Mutating a minibinder against a GNAT family acetyltransferase

The target was an acetyltransferase (GNAT) family protein from Bacillaceae.

Target sequence: MIQQIKTIQTLPKATIEQLHALQQLSYTSEQQLLTIDPFPPLLETINALATSADALIIRLESGQIVGFLQYDSTREDVVINKLVVHPDYFRQGIGSDLLETLIEDKRNTSIQVETAAKNTPAIKLYQKYGFHKAAQFYAAEGLQLLRLVRP

Starting binder sequence: SEEERRERLYKKYGGNGKVEEVEEGETPEEILKEILELYREDFKNDPETLKEIEEIAKSVKSEEDMSEAIRKLYDLFFNKMMKSGEALQ

A model of the two together, with the target as the first chain:
């Protein structure tokens, strides 16, 4: 089941706590994949998440939140800020379902995302859906990031 | 603005290094090569879809054909994933 939320700020505290717990699991898996310590996304607090103006697409399985896509659509282009999948649900098409939902809803709008250059599974997923490399950036500890754009 | 985007990246990924754009985008040739590799792997057990992919690849005679081939490949992929036939226009 897919739910679309126009702004995180309207969600109940219990839902925010579930989303934060889920992103901690996903970021921990990503940290291991990237072999990086520290991994600053793990430092985001529940309050920082709760006060975000971003929108969400949430994927539920039997009432459990198993993934979400967080994005900013307040500008001419759409920016994906998070694509989070519960590690126990990897390779079940949840990331694809979330991304397809966004693309269908925003089919006349350019979409951008930044992700770690070494996060090969995420990059391949985006590339399959029409994203391609547009730029690269360097963050903390020499972490290389890529910007991918779907025109 | 770009400054706001840089601040968001810095806040999310941390550090005191500057977040600065270093490289430009991929060429149509690079994009075509990458998506063909990805789609051939995804549909390796679907011979009819693989045939459609190869027909699009063979239609490329010049650089001018690459953008259209890329578009056709994306349309093919999206149609197969959505499976409604009405999801793409």
């Amino acid at each position: 089941m897919i739910q679309q939320i126009k702004t995180i700020q309207t969600l109940p505290k219990a839902t925010i706590e579930q989303l934060h717990a889920l992103q901690q699991l996903s970021y921990t898996s990503e940290q291991q994949l990237l072999t990086i310590d520290p991994f600053p996304p793990l430092l985001e607090t529940i309050n920082a998440l709760a006060t975000s103006a971003d929108a969400l697409i949430i994927r539920l399985e039997s009432g459990q939140i198993v993934g979400f896509l967080q994005y900013d659509s307040t500008r001419e282009d759409v920016v994906i800020n998070k694509l989070v999948v519960h590690p126990d649900y990897f390779r079940q098409g949840i990331g694809s379902d979330l991304l397809e939902t966004l693309i269908e809803d925003k089919r006349n709008t350019s979409i951008q995302v930044e992700t770690a250059a070494k996060n090969t599974p995420a990059i391949k997923l985006y590339q399959k859906y029409g994203f391609h490399k547009a730029a690269q950036f360097y963050a903390a500890e020499g972490l290389q990031l890529l910007r991918l754009v779907r025109p | 603005s770009e400054e706001e985007r840089r601040e968001r990246l810095y806040k999310k990924y941390g550090g005191n290094g500057k977040v600065e754009e270093v490289e430009e985008g991929e060429t149509p040739e690079e994009i075509l090569k990458e998506i063909l590799e990805l789609y051939r792997e995804d549909f390796k057990n679907d011979p009819e879809t693989l045939k459609e992919i190869e027909e699009i690849a063979k239609s490329v005679k010049s650089e001018e054909d690459m953008s259209e081939a890329i578009r056709k490949l994306y349309d093919l992929f999206f149609n197969k994933m959505m499976k409604s036939g009405e999801a793409l226009q």

Every structure and outcome here came from computational prediction, and none was measured in an experiment.

1. The I31F/F78Q mutant was predicted to bind far less tightly than the parent sequence, here the starting design. Binder Ile31 had rested against target His132, and binder Phe78 against target Tyr129. The mutant could not be placed reliably, so crowding at position 31 and loss of the ring at 78 remained only possible causes.

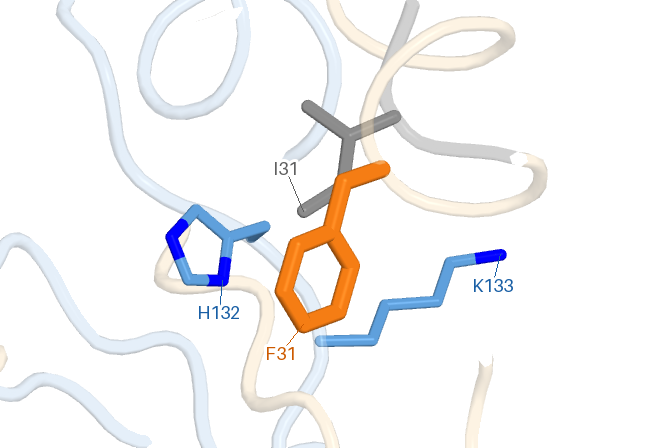
I31F overlaid on the parent pose near target His132 and Lys133, with the old side chain gray, the new one orange and target residues blue. Each close-up shows one of several predicted models, with close polar atoms joined by dashes; a bond that most other predictions lack is treated as absent in the text.

2. Under E23K/L38Y/F78Y, the modelled interface became much weaker, with no dependable pose. Binder Glu23 had only grazed the target, whereas Leu38 had lain against target Lys124, Gln127 and Lys128, and Phe78 against target Tyr129. Either larger, more polar tyrosine may have fitted poorly.

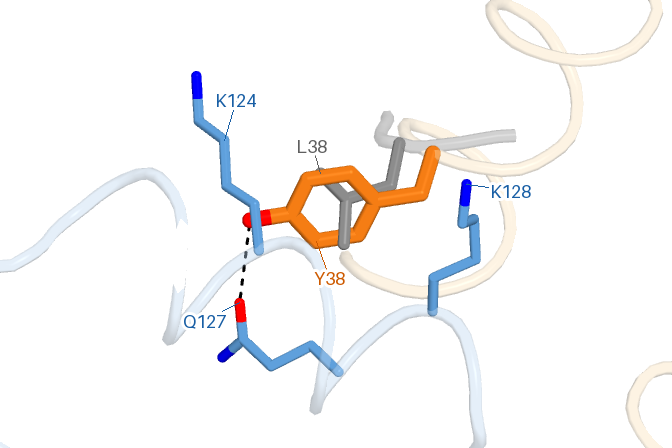
L38Y with target Lys124, Gln127 and Lys128.

3. Introducing K12V/Y13F/E20K sharply decreased predicted affinity and left the pose uncertain. Binder Lys12 had hydrogen-bonded to the backbone of target Asn81, which a valine side chain cannot do. Binder Tyr13, formerly against target Phe39, Pro41, Leu143 and Leu145, lost its hydroxyl, and the peripheral position 20 reversed its charge. These effects could not be separated.

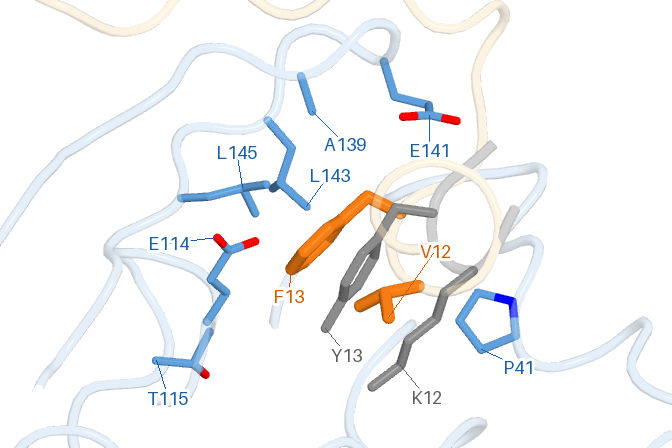
K12V/Y13F with target residues including Pro41, Glu114, Leu143 and Leu145.

4. The E20V/E26D/F77Y mutant was expected to bind much more weakly. Binder Glu26 had hydrogen-bonded to the backbone of target Lys133, which the shorter aspartate might not reach. Binder Phe77 had leaned on target Lys128 and Tyr129, while Glu20 had made little contact. Without a trustworthy pose, no single mutation could be blamed.

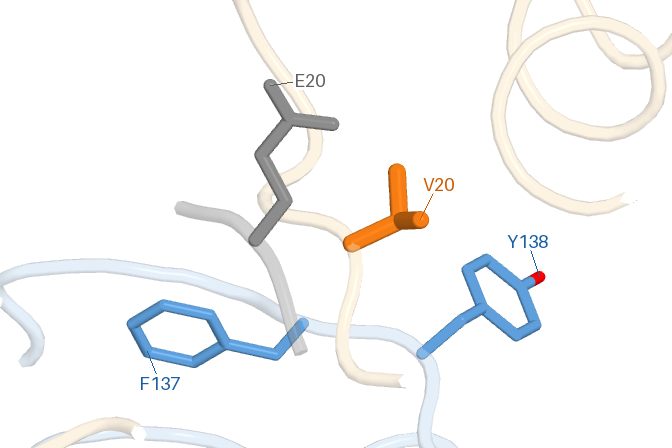
E20V with target Phe137 and Tyr138.

5. With K12R/Y39I, the computed interface weakened greatly, and no clear placement emerged. Binder Tyr39 had lain against target Lys128 and hydrogen-bonded to its backbone, using a hydroxyl that isoleucine lacks. Arginine kept the charge of binder Lys12, but its broader tip may have fitted poorly near target Pro41 and Asn81.

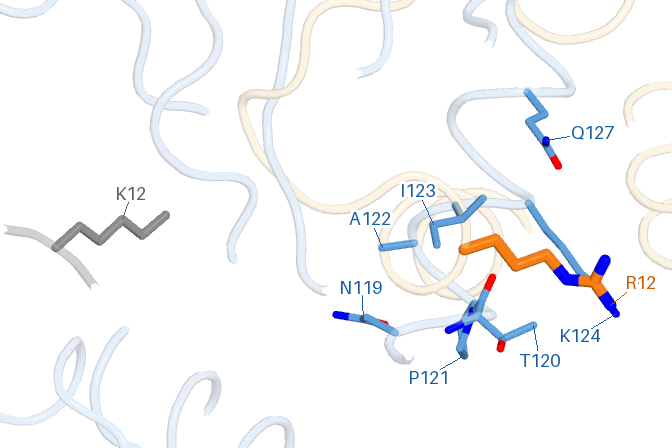
K12R overlaid on the parent pose, with target Asn119 through Lys124 and Gln127.

6. Introducing Y13V/E20Q/F78Y lowered predicted affinity by a wide margin. Valine probably could not cover the hydrophobic target patch around Leu143 and Leu145 as binder Tyr13 had. However, the pose was unresolved, and F78Y, shared with mutant 2, was also suspect.

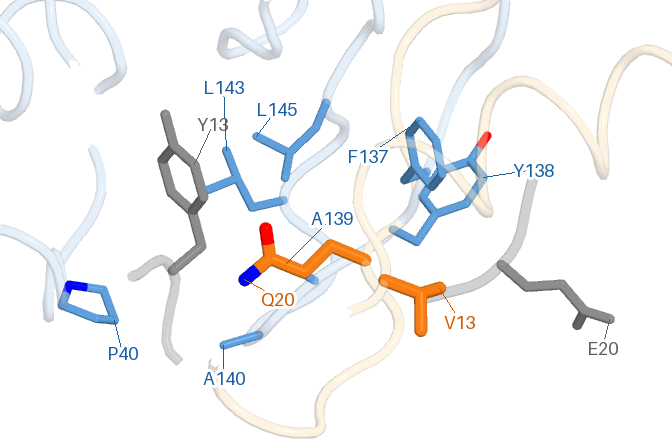
Y13V/E20Q overlaid on the parent pose, with target residues including Phe137, Leu143 and Leu145.

7. The L9I/E24I mutant was predicted to bind more tightly and became the parent sequence. Binder Glu24 had scarcely reached target Ala134, but Ile24 lay along the target strand from Lys133 to Gln136 and formed a backbone hydrogen bond with Ala134. Isoleucine favors extended backbones, which may have helped this pairing. Binder Ile9 kept the contact with target Glu114 and added Phe137, so either mutation could have supplied the gain.

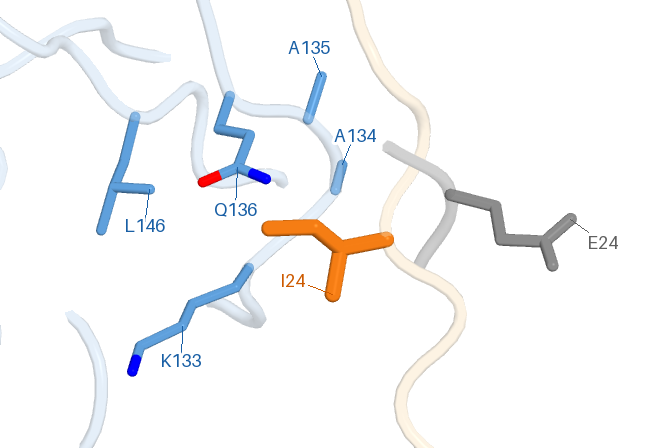
E24I with target Lys133 through Gln136 and Leu146.

8. Under R5N/Y74K/M81G, the modelled interface became far weaker, and the binder shifted. Its Tyr74 had touched target Gly130 and His132, whereas Lys74 sat near target Arg150, suggesting repulsion. Binder Asn5 gained a hydrogen bond to target Gln112, while Gly81 made no lasting contact and may have loosened its own helix.

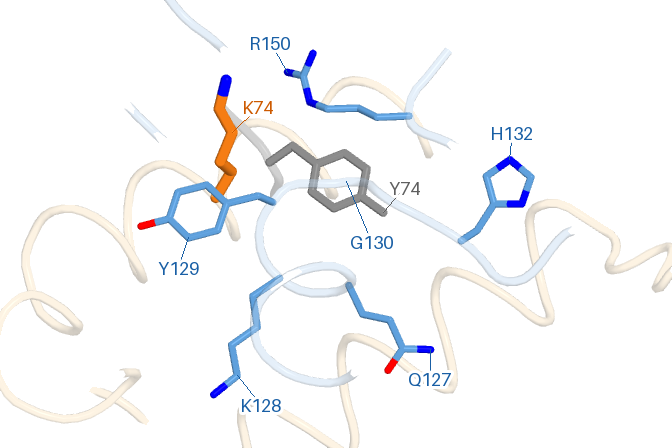
Y74K with target residues including Gly130, His132 and Arg150.

9. Introducing G15S/M81S/M82L greatly reduced predicted affinity, leaving no reliable pose. Binder Gly15 and Met81 had only brushed the target, and Met82 had rested on target Glu104. These modest contacts did not explain so large a loss.

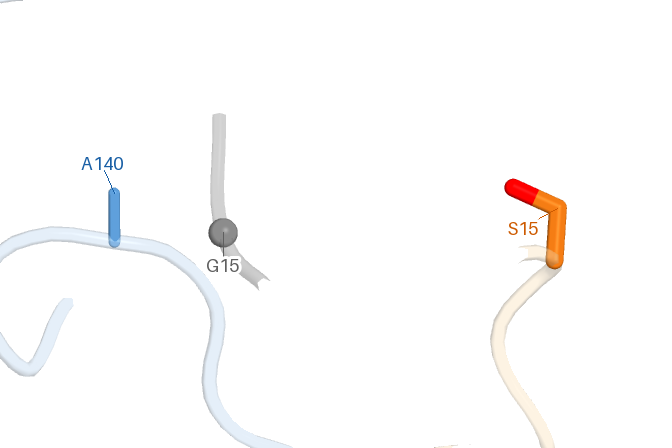
G15S overlaid on the parent pose, with target Ala140.

10. The Y13W/G14I mutant was computed to bind far less tightly. Binder Tyr13 had nestled against target Pro41, Leu143 and Leu145, but Trp13 merely skimmed target Glu141, and Ile14 found no steady partner. The binder moved, losing the salt bridge from its Glu4 to target Arg75. Added bulk at either position may have displaced it.

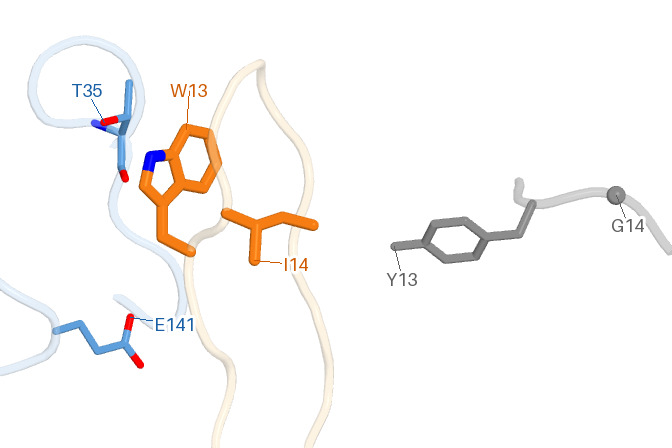
Y13W/G14I with target Thr35 and Glu141, the parent binder overlaid on the mutant pose.

11. With V22L/F77Q/M81F, the predicted interface became much weaker. Binder Leu22 and Phe81 added packing against target Gln136 and Glu100, respectively. However, binder position 77 lost target Lys128, and neighboring Phe78 lost target Tyr129, suggesting that removing the ring at 77 outweighed those additions.

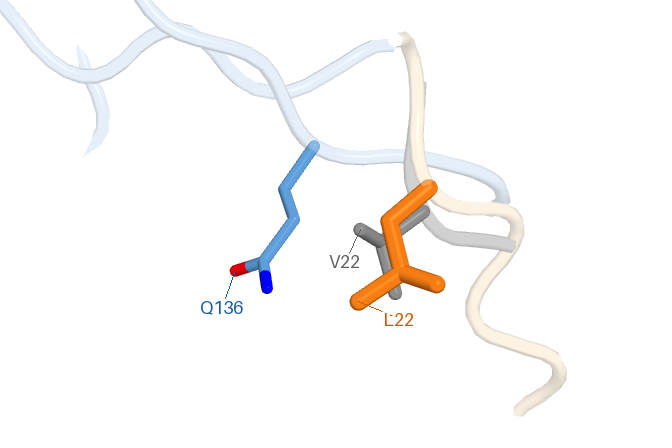
V22L with target Gln136.

12. Introducing I9E/I24W decreased predicted affinity. Binder Trp24 kept the strand contacts and also reached target Leu146. Binder Glu9, though, gave up the packing against target Glu114 and Phe137 and put a negative charge beside Glu114. Position 9 was thus the likelier cause, although neither mutation was tried alone.

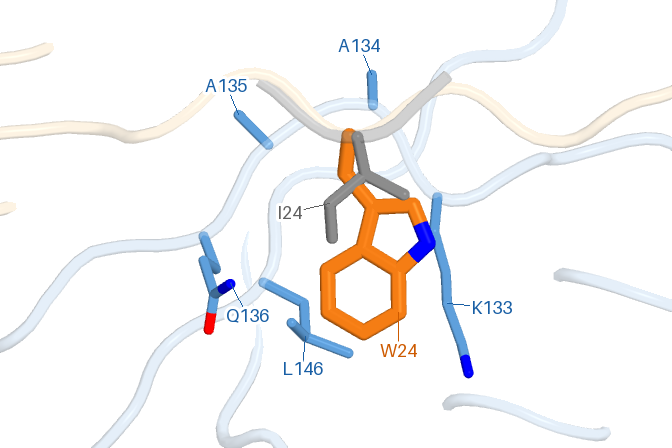
I24W with target Lys133 through Gln136 and Leu146.

13. The R8Y/Y74H/F77V mutant was expected to bind far more weakly. Binder Tyr8 lacked the salt bridge that Arg8 had made to target Glu114, and the small Val77 no longer held target Lys128 or Tyr129. New links from binder His74 to target His132, and from binder Arg5 to Glu114, apparently did not compensate.

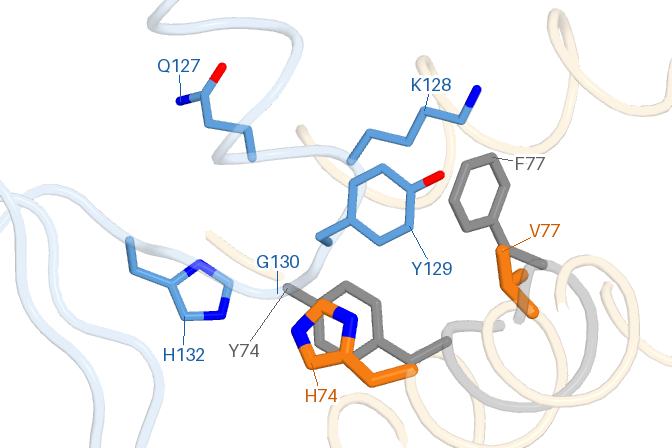
Y74H/F77V with target Gln127 through Gly130 and His132.

14. Under K18E/E34T/F77Y, the modelled interface became stronger, and this mutant became the parent sequence. Binder Tyr77 kept a ring against target Lys128 and Tyr129, Thr34 replaced a hydrogen bond to target Gln127 with packing, and Glu18 made no stable contact. Binder Phe78 and Met82 also settled against target Glu100. No mutation could be credited alone, but the result suggested that F77Y had not by itself caused the loss in mutant 4.

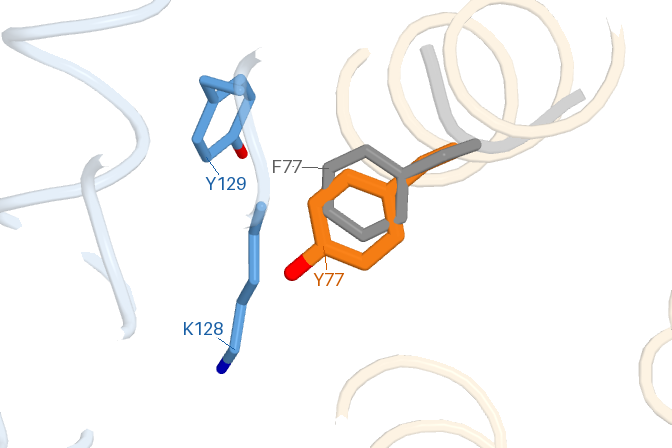
F77Y with target Lys128 and Tyr129.

15. Introducing I24V/E26I/D42E lowered predicted affinity. Binder Val24 preserved the strand contacts, but Ile26 exchanged the hydrogen bond and packing at target Lys133 for contact with His132. Binder Glu42 kept the salt bridge to target Lys128 without the close fit of aspartate. The losses at 26 and 42 offered the more plausible explanation.

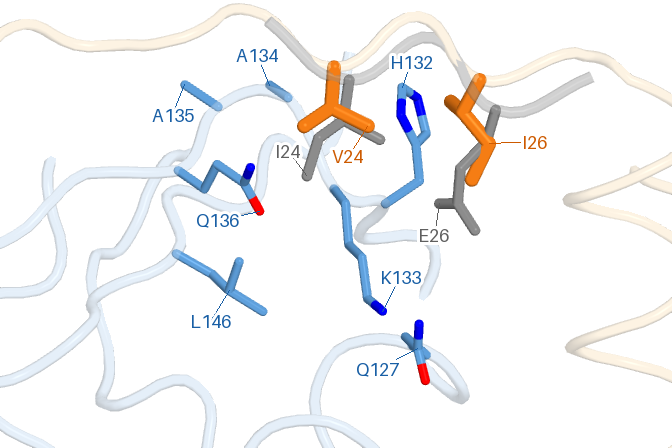
I24V/E26I with target Gln127, His132 through Gln136, and Leu146.

16. The E20I/M82K mutant was predicted to bind about as tightly as the parent sequence, which was retained. Binder position 20 stayed at the fringe of target Gln136 and Phe137. Binder Lys82 traded packing against target Glu100 for a salt bridge to Glu104, possibly an even exchange.

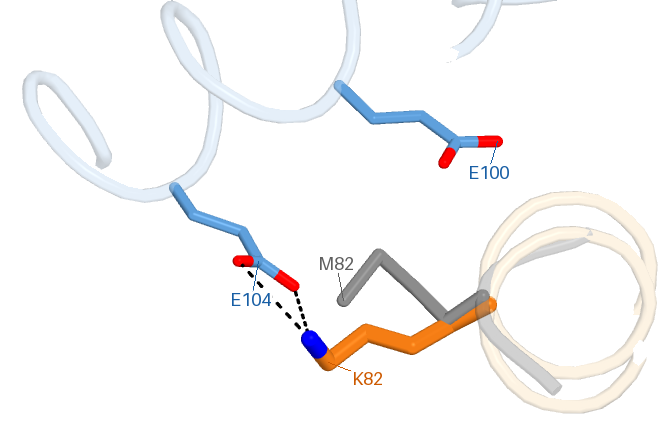
M82K with target Glu100 and Glu104.

The best design was mutant 14, which carried L9I/K18E/E24I/E34T/F77Y relative to the start. Its interface was modelled confidently, and its predicted binding was far stronger than that of the starting design.

Final binder sequence: SEEERRERIYKKYGGNGEVEEVEIGETPEEILKTILELYREDFKNDPETLKEIEEIAKSVKSEEDMSEAIRKLYDLYFNKMMKSGEALQ

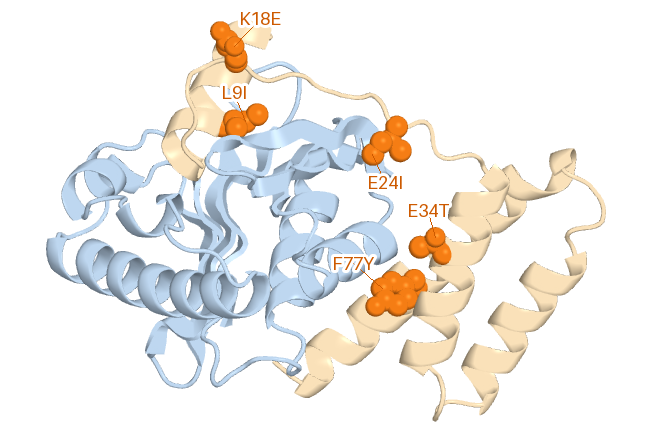
The final complex, with the target pale blue, the binder pale orange and side chains that differ from the start as orange spheres.

Because mutations always came in groups, the preferences at each position remained inferences. The predictions favored a binder loop paired with the target strand from Lys133 to Gln136, through the backbones of Val22 and a hydrophobic Ile24, with Glu26 hydrogen-bonding alongside. In the binder's first helix, they favored Arg8 opposite target Glu114, Ile9 against Phe137, Lys12 reaching the Asn81 backbone, and Tyr13 on the Pro41, Leu143 and Leu145 patch. Around target Lys128 to Gly130, they favored binder Leu38, an acidic Asp42 and aromatic rings at 39, 74, 77 and 78, with either phenylalanine or tyrosine at 77.

They disfavored designs that put like charges near target Glu114 or Arg150, removed the ring at binder position 77, altered Tyr13 or Phe78, or replaced the loop glycines at 14 and 15. New contacts elsewhere did not rescue such designs.